Engineer: This site on a Roadblock/LAMTOR2 domain-containing protein from Myxococcia is mostly helix, with hydrophobic side chains beside charged and polar ones. How can a nanobody cover the first kind while giving the others partners?

The target sequence is: MDFRDHLQKIAEGVDGTLFATLMGYDGVAVAEFQADTNGEAQIDVPSLLVEYSAVLAQITRNASPDAGKLEELSMKSERLTTIIRPVSQEYFLALALRPEANAGKGRYLLRINAPKIQQDLH

The starting nanobody is: QVQLQESGGGLVQAGGSLRLSCAASGSISGALLLGWYRQAPGKQRELVAAIISRDGFEYANSVKGRFTISRDNAANTVYLQMNSLKPEDTAVYYCNVLNKLGPRNFPDYWGQGTQVTVSS

In silico complex, binder last:
Amino acid sequence: MDFRDHLQKIAEGVDGTLFATLMGYDGVAVAEFQADTNGEAQIDVPSLLVEYSAVLAQITRNASPDAGKLEELSMKSERLTTIIRPVSQEYFLALALRPEANAGKGRYLLRINAPKIQQDLH
Amino acid sequence: QVQLQESGGGLVQAGGSLRLSCAASGSISGALLLGWYRQAPGKQRELVAAIISRDGFEYANSVKGRFTISRDNAANTVYLQMNSLKPEDTAVYYCNVLNKLGPRNFPDYWGQGTQVTVSS
Repeated sequence: MDFRDHLQKIAEGVDGTLFATLMGYDGVAVAEFQADTNGEAQIDVPSLLVEYSAVLAQITRNASPDAGKLEELSMKSERLTTIIRPVSQEYFLALALRPEANAGKGRYLLRINAPKIQQDLH
Repeated sequence: QVQLQESGGGLVQAGGSLRLSCAASGSISGALLLGWYRQAPGKQRELVAAIISRDGFEYANSVKGRFTISRDNAANTVYLQMNSLKPEDTAVYYCNVLNKLGPRNFPDYWGQGTQVTVSS
């Protein structure tokens, strides 16, 4: 199963998914899946995730977390919920959801799939 | 280029409060990250508090409920309100701004640091 297939399965597991990606901390996606919006105006989620990758890179470069490695970062805004889970020192998974979507299920699907995706990065 | 100047550090007794200020020489309204880091002697630098984009807030577990980060965009200033200070909070505190100048142009700026010393 290639990375896009993994991302599609994660995205299909949560109603309201807008975008899923496997991205490097340099802001370059390895793979992505974008959900159909049926012609609705779209948030530019890929560009937003490039910005978040810069934030993550800044924090990890300049600080040791006292509770261990970062396992998850969630940002909730009026129009978007974004959940990020590192899968290695170079890559993270990200899932962008509509605000009414089940974020808990999104977190769960990222958590159980991260090890599988990390294995395939070999 | 943005320059950052911290102020408000000093010596305080345990249980006391301090408010740190970080004045920027230019606009911080579009910044991706506004942060306070600290480094105690012999320790690695750690993130204390951050505003991520406009709506995200992050705090170190050791300061949750005691410290509050805030911003005043009109004054180009970031604040750290530090309450219920403990000796373990003794460190140099650094202000950091990760700005956005373009779609893939995210320069960062650092202040010189301000010393906070909490006596028991």

Analyst: All structures and binding outcomes here are computed, not measured. Numbering is sequential along each chain, with no antibody scheme. The binder's Leu33, Leu47, Ile52 and Leu98 cover a patch around target Val55 and Ile59. Its Lys100 forms a salt bridge with target Glu51, while its Asn96 and Asp108 hydrogen-bond to target Gln58. Each step alters the baseline, the best binder so far.

Engineer: What does Leu33Phe/Pro103Ala do, in CDR1 and CDR3?

Analyst: It is predicted to weaken binding. Phe33 keeps leucine's contact with target Ile59 but loses target Val55, as does binder Ile52. Position 103 grazes target Val50 either way. The ring may fit poorly, though its effect is not isolated.

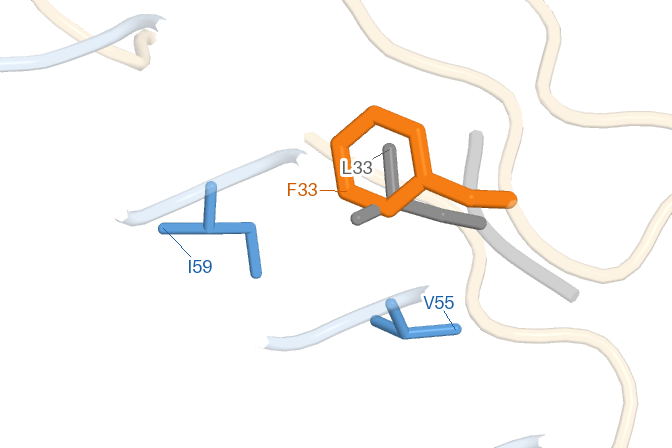
Leu33Phe near target Val55 and Ile59, with the old side chain gray, the new one orange and target residues blue. Here and below, any dashes link polar atoms that lie close in one sampled model; the discussion ignores those that don't recur across predictions.

Engineer: And Leu32Phe/Asn96Thr, in the same loops?

Analyst: Predicted binding is greatly reduced. In the baseline, Leu32 rests against target Glu51, and threonine may be too short for Asn96's bond to target Gln58. The variant has no reliable pose, so its contacts are unknown and explanations are tentative.

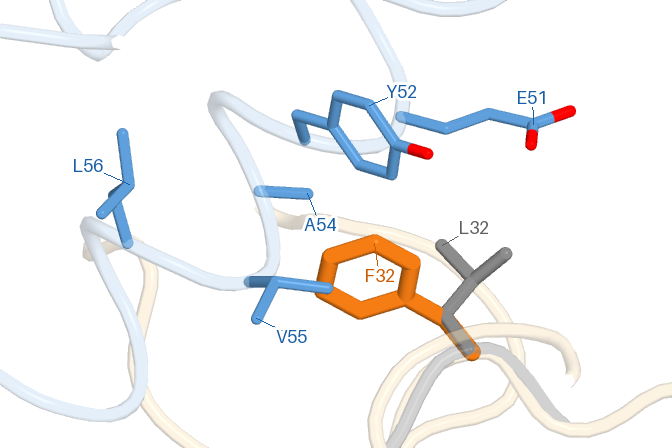
Leu32Phe overlaid on the baseline pose, near target Glu51 and Val55.

Engineer: How about Leu32Val/Leu33Arg/Leu98Ile?

Analyst: It is far inferior by the score, and its placement is uncertain. Leu33 and CDR3's Leu98 both cover target Val55, where arginine would plausibly bury an unpaired charge.

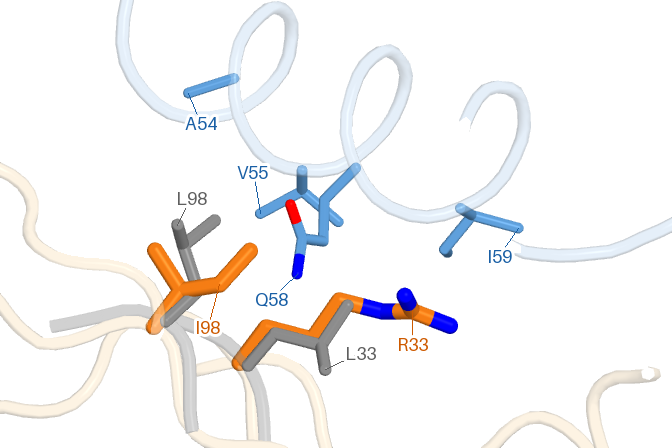
Leu33Arg/Leu98Ile on the baseline pose, near target Val55, Gln58 and Ile59.

Engineer: Leu33Ile/Glu58Trp/Leu98Tyr involves CDR2 as well. What happens?

Analyst: It is expected to hurt badly. Binder Glu58 originally lies against target Leu73, and the leucines against the helix. The larger rings may crowd the interface, but no dependable structure shows this.

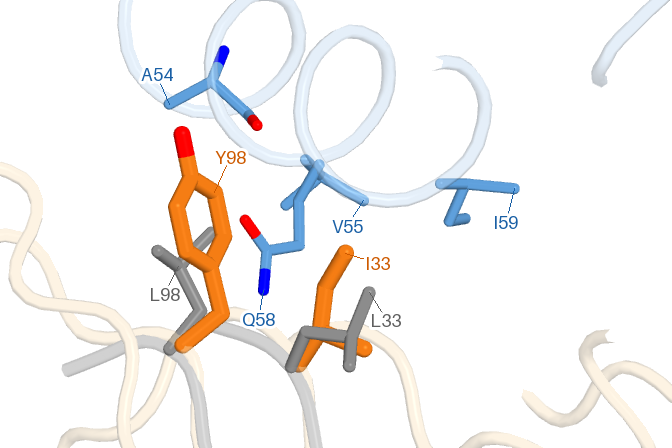
Leu33Ile/Leu98Tyr on the baseline pose, beside target Ala54, Val55 and Ile59.

Engineer: What about Leu32Arg/Ile52Leu?

Analyst: Predicted binding falls sharply. Arginine could in principle pair with target Glu51, while leucine reshapes the CDR2 side chain touching target Val55. With the pose unresolved, the contacts do not explain the loss.

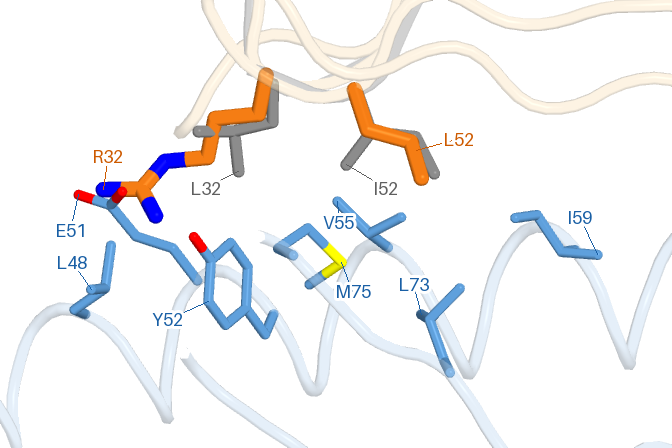
Leu32Arg/Ile52Leu on the baseline pose, near target Glu51, Val55 and Met75.

Engineer: And Leu32Arg/Arg104Val?

Analyst: It is predicted to weaken binding greatly, with no clear pose. In CDR3, Arg104 hydrogen-bonds to the backbone of target Asp26 and Gly27 and touches target Val50. Valine may lack the reach, although Leu32Arg could also be responsible.

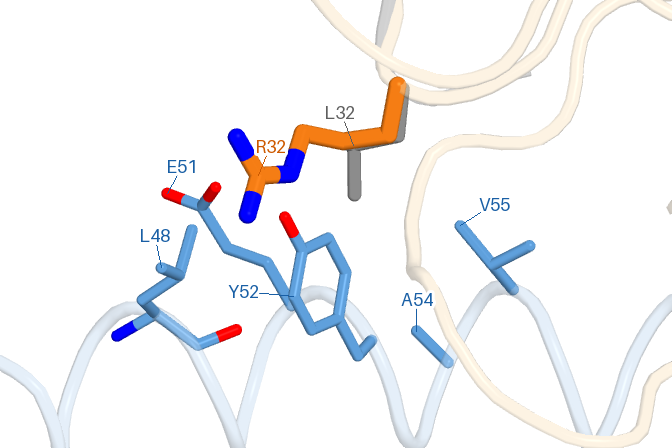
Leu32Arg on the baseline pose, beside target Glu51 and Tyr52.

Engineer: Within CDR3, how does Leu98Phe/Phe106Leu/Asp108Phe fare?

Analyst: It is much inferior by the score. Phe106's ring covers target Val50, Glu51 and Ala54, and leucine offers less surface. Phenylalanine also cannot replace Asp108's hydrogen bond to target Gln58. Either might matter, but the new contacts are undetermined.

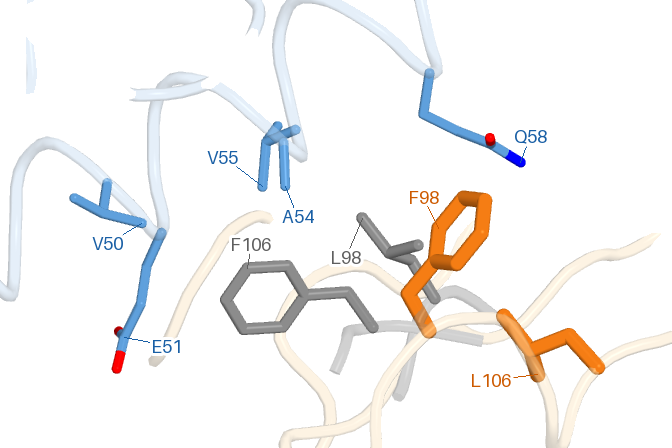
Leu98Phe/Phe106Leu on the baseline pose, along target Val50, Ala54 and Gln58.

Engineer: Within CDR2, what of Ile52Pro/Ser53Pro/Asp55Glu?

Analyst: It is expected to hurt severely, and no pose is trustworthy. Binder Ser53 and Asp55 only skim target Tyr52 and Lys76, respectively. Consecutive prolines may distort the loop and cost Ile52's contact with target Val55.

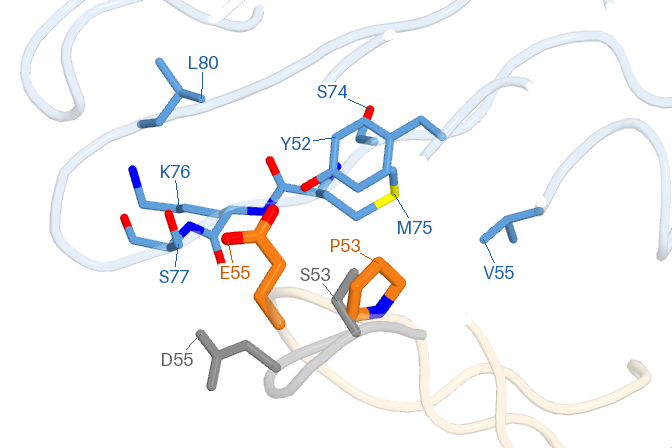
Ser53Pro/Asp55Glu on the baseline pose, near target Tyr52, Met75 and Lys76.

Engineer: What comes of Leu32Lys/Leu98Thr/Phe106Val?

Analyst: Predicted binding is much reduced. All three original side chains lie against the target helix. More polar or smaller replacements probably erode that hydrophobic cover, though their arrangement is uncertain.

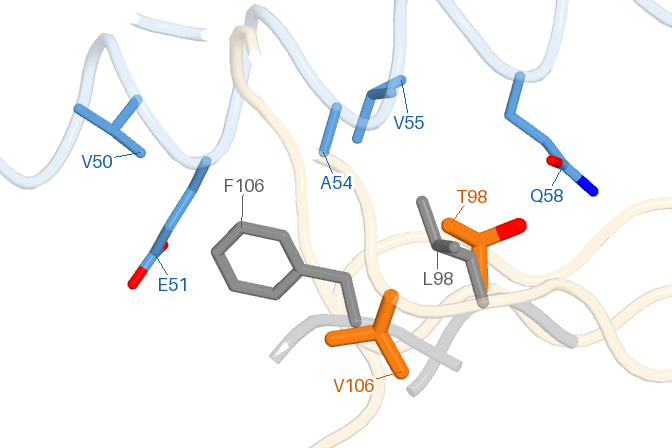
Leu98Thr/Phe106Val on the baseline pose, near target Val50, Ala54 and Val55.

Engineer: And Asp55Glu/Asn99Gly, in CDR2 and CDR3?

Analyst: Predicted binding is essentially unchanged, so the baseline stays. Glu55 loses aspartate's faint touch on target Lys76, and position 99 has no stable contact either way. Binder Arg45 loses a hydrogen bond to target Asn62, and Asp108 its packing against target Gln58, at no evident net cost.

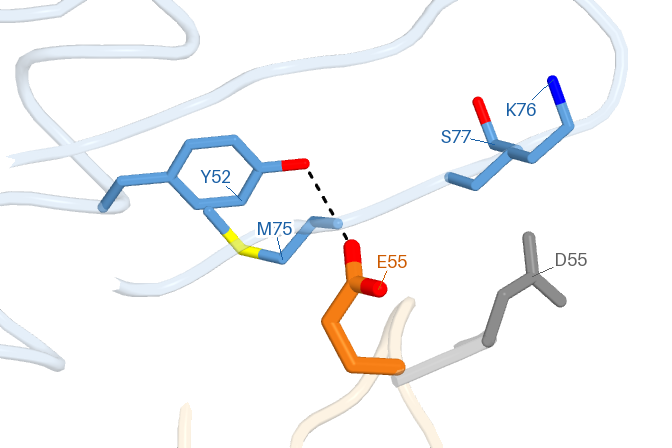
Asp55Glu near target Met75, Lys76 and Ser77.

Engineer: How does Ile52Gln/Lys100Gln compare?

Analyst: It is far inferior by the score and cannot be placed reliably. Glutamine would bring polarity beside target Val55 and remove Lys100's salt bridge to target Glu51. Both are plausible costs.

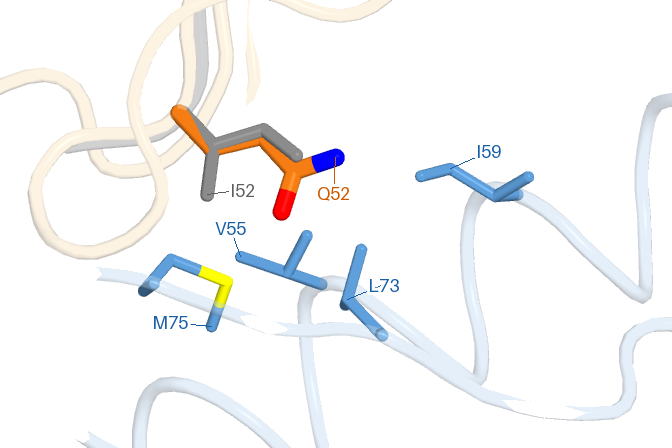
Ile52Gln on the baseline pose, near target Val55, Ile59 and Leu73.

Engineer: What does Leu32Tyr/Asp108Tyr give?

Analyst: It is predicted to weaken binding substantially. The original residues meet target Glu51 and Gln58, where tyrosines may be too bulky. Without a credible pose, that remains an inference.

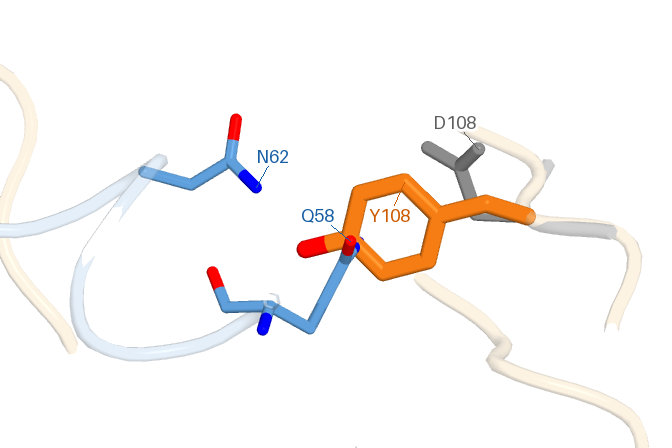
Asp108Tyr on the baseline pose, beside target Gln58 and Asn62.

Engineer: And Ser53Val/Asp108Gln?

Analyst: This step is expected to hurt. Ser53 has little contact to lose, and the longer, neutral glutamine might disturb Asp108's bond to target Gln58. The pose is too uncertain to tell.

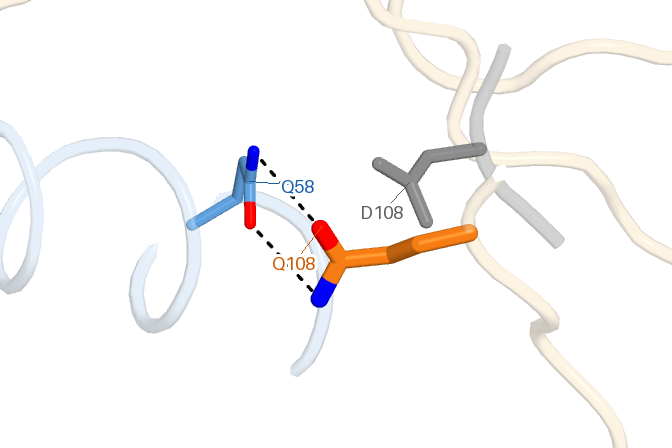
Asp108Gln beside target Gln58.

Engineer: What about Leu32Lys/Leu98Tyr/Asp108Ser?

Analyst: Predicted binding drops steeply, with no settled pose. Tyrosine may overfill Leu98's place against target Ala54, Val55 and Gln58, while serine may not reach that glutamine.

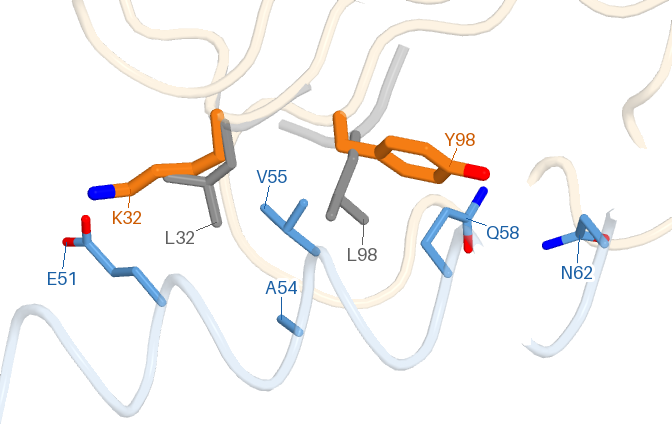
Leu32Lys/Leu98Tyr on the baseline pose, near target Glu51, Val55 and Gln58.

Engineer: How does Arg104His/Phe106Trp do?

Analyst: It is much inferior by the score. Histidine may fall short of the target loop that Arg104 reaches, and tryptophan may crowd the helix beneath Phe106. Neither can be located with confidence.

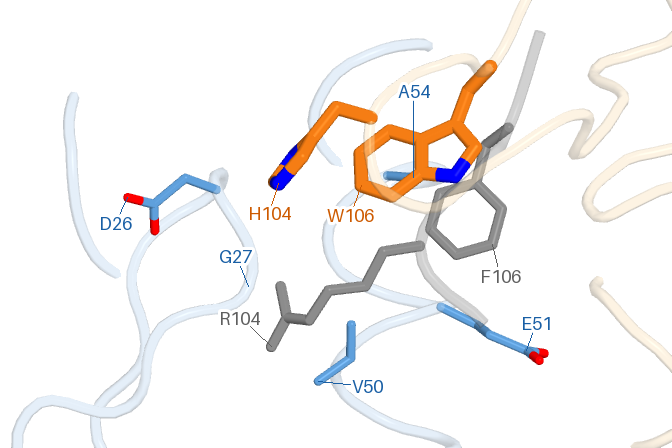
Arg104His/Phe106Trp near target Asp26, Gly27, Val50 and Ala54.

Engineer: And Leu32Val/Glu58Ile?

Analyst: It is predicted to strengthen binding and becomes the baseline. Val32 keeps target Glu51 and adds target Val55. Binder Ile58 gives up glutamate's contact with target Leu73 and only brushes target Ile59. Meanwhile, Leu33 gains target Gln58 and Leu98 loses target Val55.

Compact valine may fit better, or shedding a charge near hydrophobic residues may help. Leu32Val also appears in the much weaker-scoring Leu32Val/Leu33Arg/Leu98Ile, so the accompanying substitutions matter.

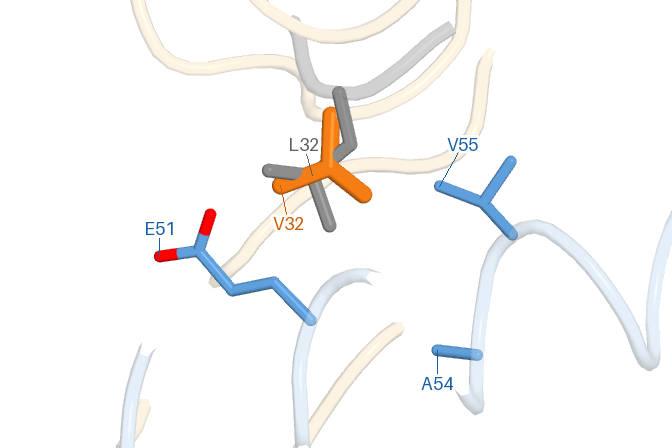
Leu32Val beside target Glu51, Ala54 and Val55.

Engineer: On that baseline, what does Ser53Ile/Gly56Asn/Arg104Met do?

Analyst: Predicted binding is greatly improved, and all three substitutions are kept. Where Ser53 grazes target Glu51, Ile53 lies against both that residue and target Tyr52. Asn56 reaches target Met75, whereas glycine has no lasting contact. Met104 trades arginine's hydrogen bond to target Gly27 for packing there and retains target Val50. Binder Leu98 also regains target Val55. Broader packing probably explains the gain, but no substitution can be credited alone.

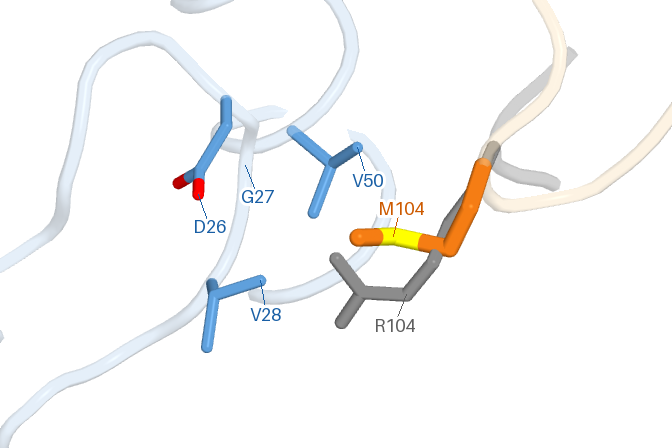
Arg104Met near target Asp26, Gly27, Val28 and Val50.

Engineer: Which design is best overall?

Analyst: The one carrying Leu32Val/Ser53Ile/Gly56Asn/Glu58Ile/Arg104Met. It is far superior to the start by the score, with a confidently predicted interface.

Its sequence is: QVQLQESGGGLVQAGGSLRLSCAASGSISGAVLLGWYRQAPGKQRELVAAIIIRDNFIYANSVKGRFTISRDNAANTVYLQMNSLKPEDTAVYYCNVLNKLGPMNFPDYWGQGTQVTVSS

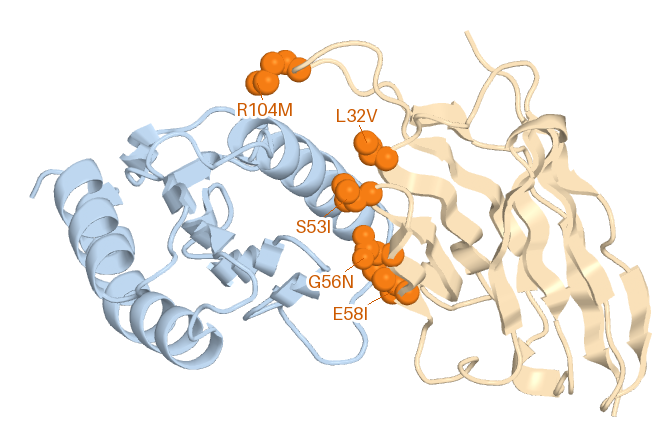
The final complex, with the target pale blue, the binder pale orange and side chains that differ from the start as orange spheres.

Engineer: So what does this target want from a binder?

Analyst: The predictions favor closely fitting hydrophobic cover over its helix: aliphatic side chains at binder positions 32, 33, 52, 53 and 98, and phenylalanine at 106. At the edges, binder Asn56 reaches target Met75, and the long, flexible Met104 spans target Gly27 and Val50.

Polar partners surround that cover. Binder Lys100 and Arg54 form salt bridges with target Glu51 in the final model, while binder Asn96 and Asp108 hydrogen-bond to target Gln58. The binder's framework residues Tyr37, Gln44, Arg45 and Trp110 engage target Asn62 through Ser64, and its Leu47 covers target Ile59, though no step tests them.

Because every step combines substitutions, the cautions are provisional. The predictions disfavor combinations that put larger aromatics against the helix, charged or polar groups in place of its hydrophobic partners, or consecutive prolines in CDR2, along with those that replace the polar partners of target Glu51 and Gln58.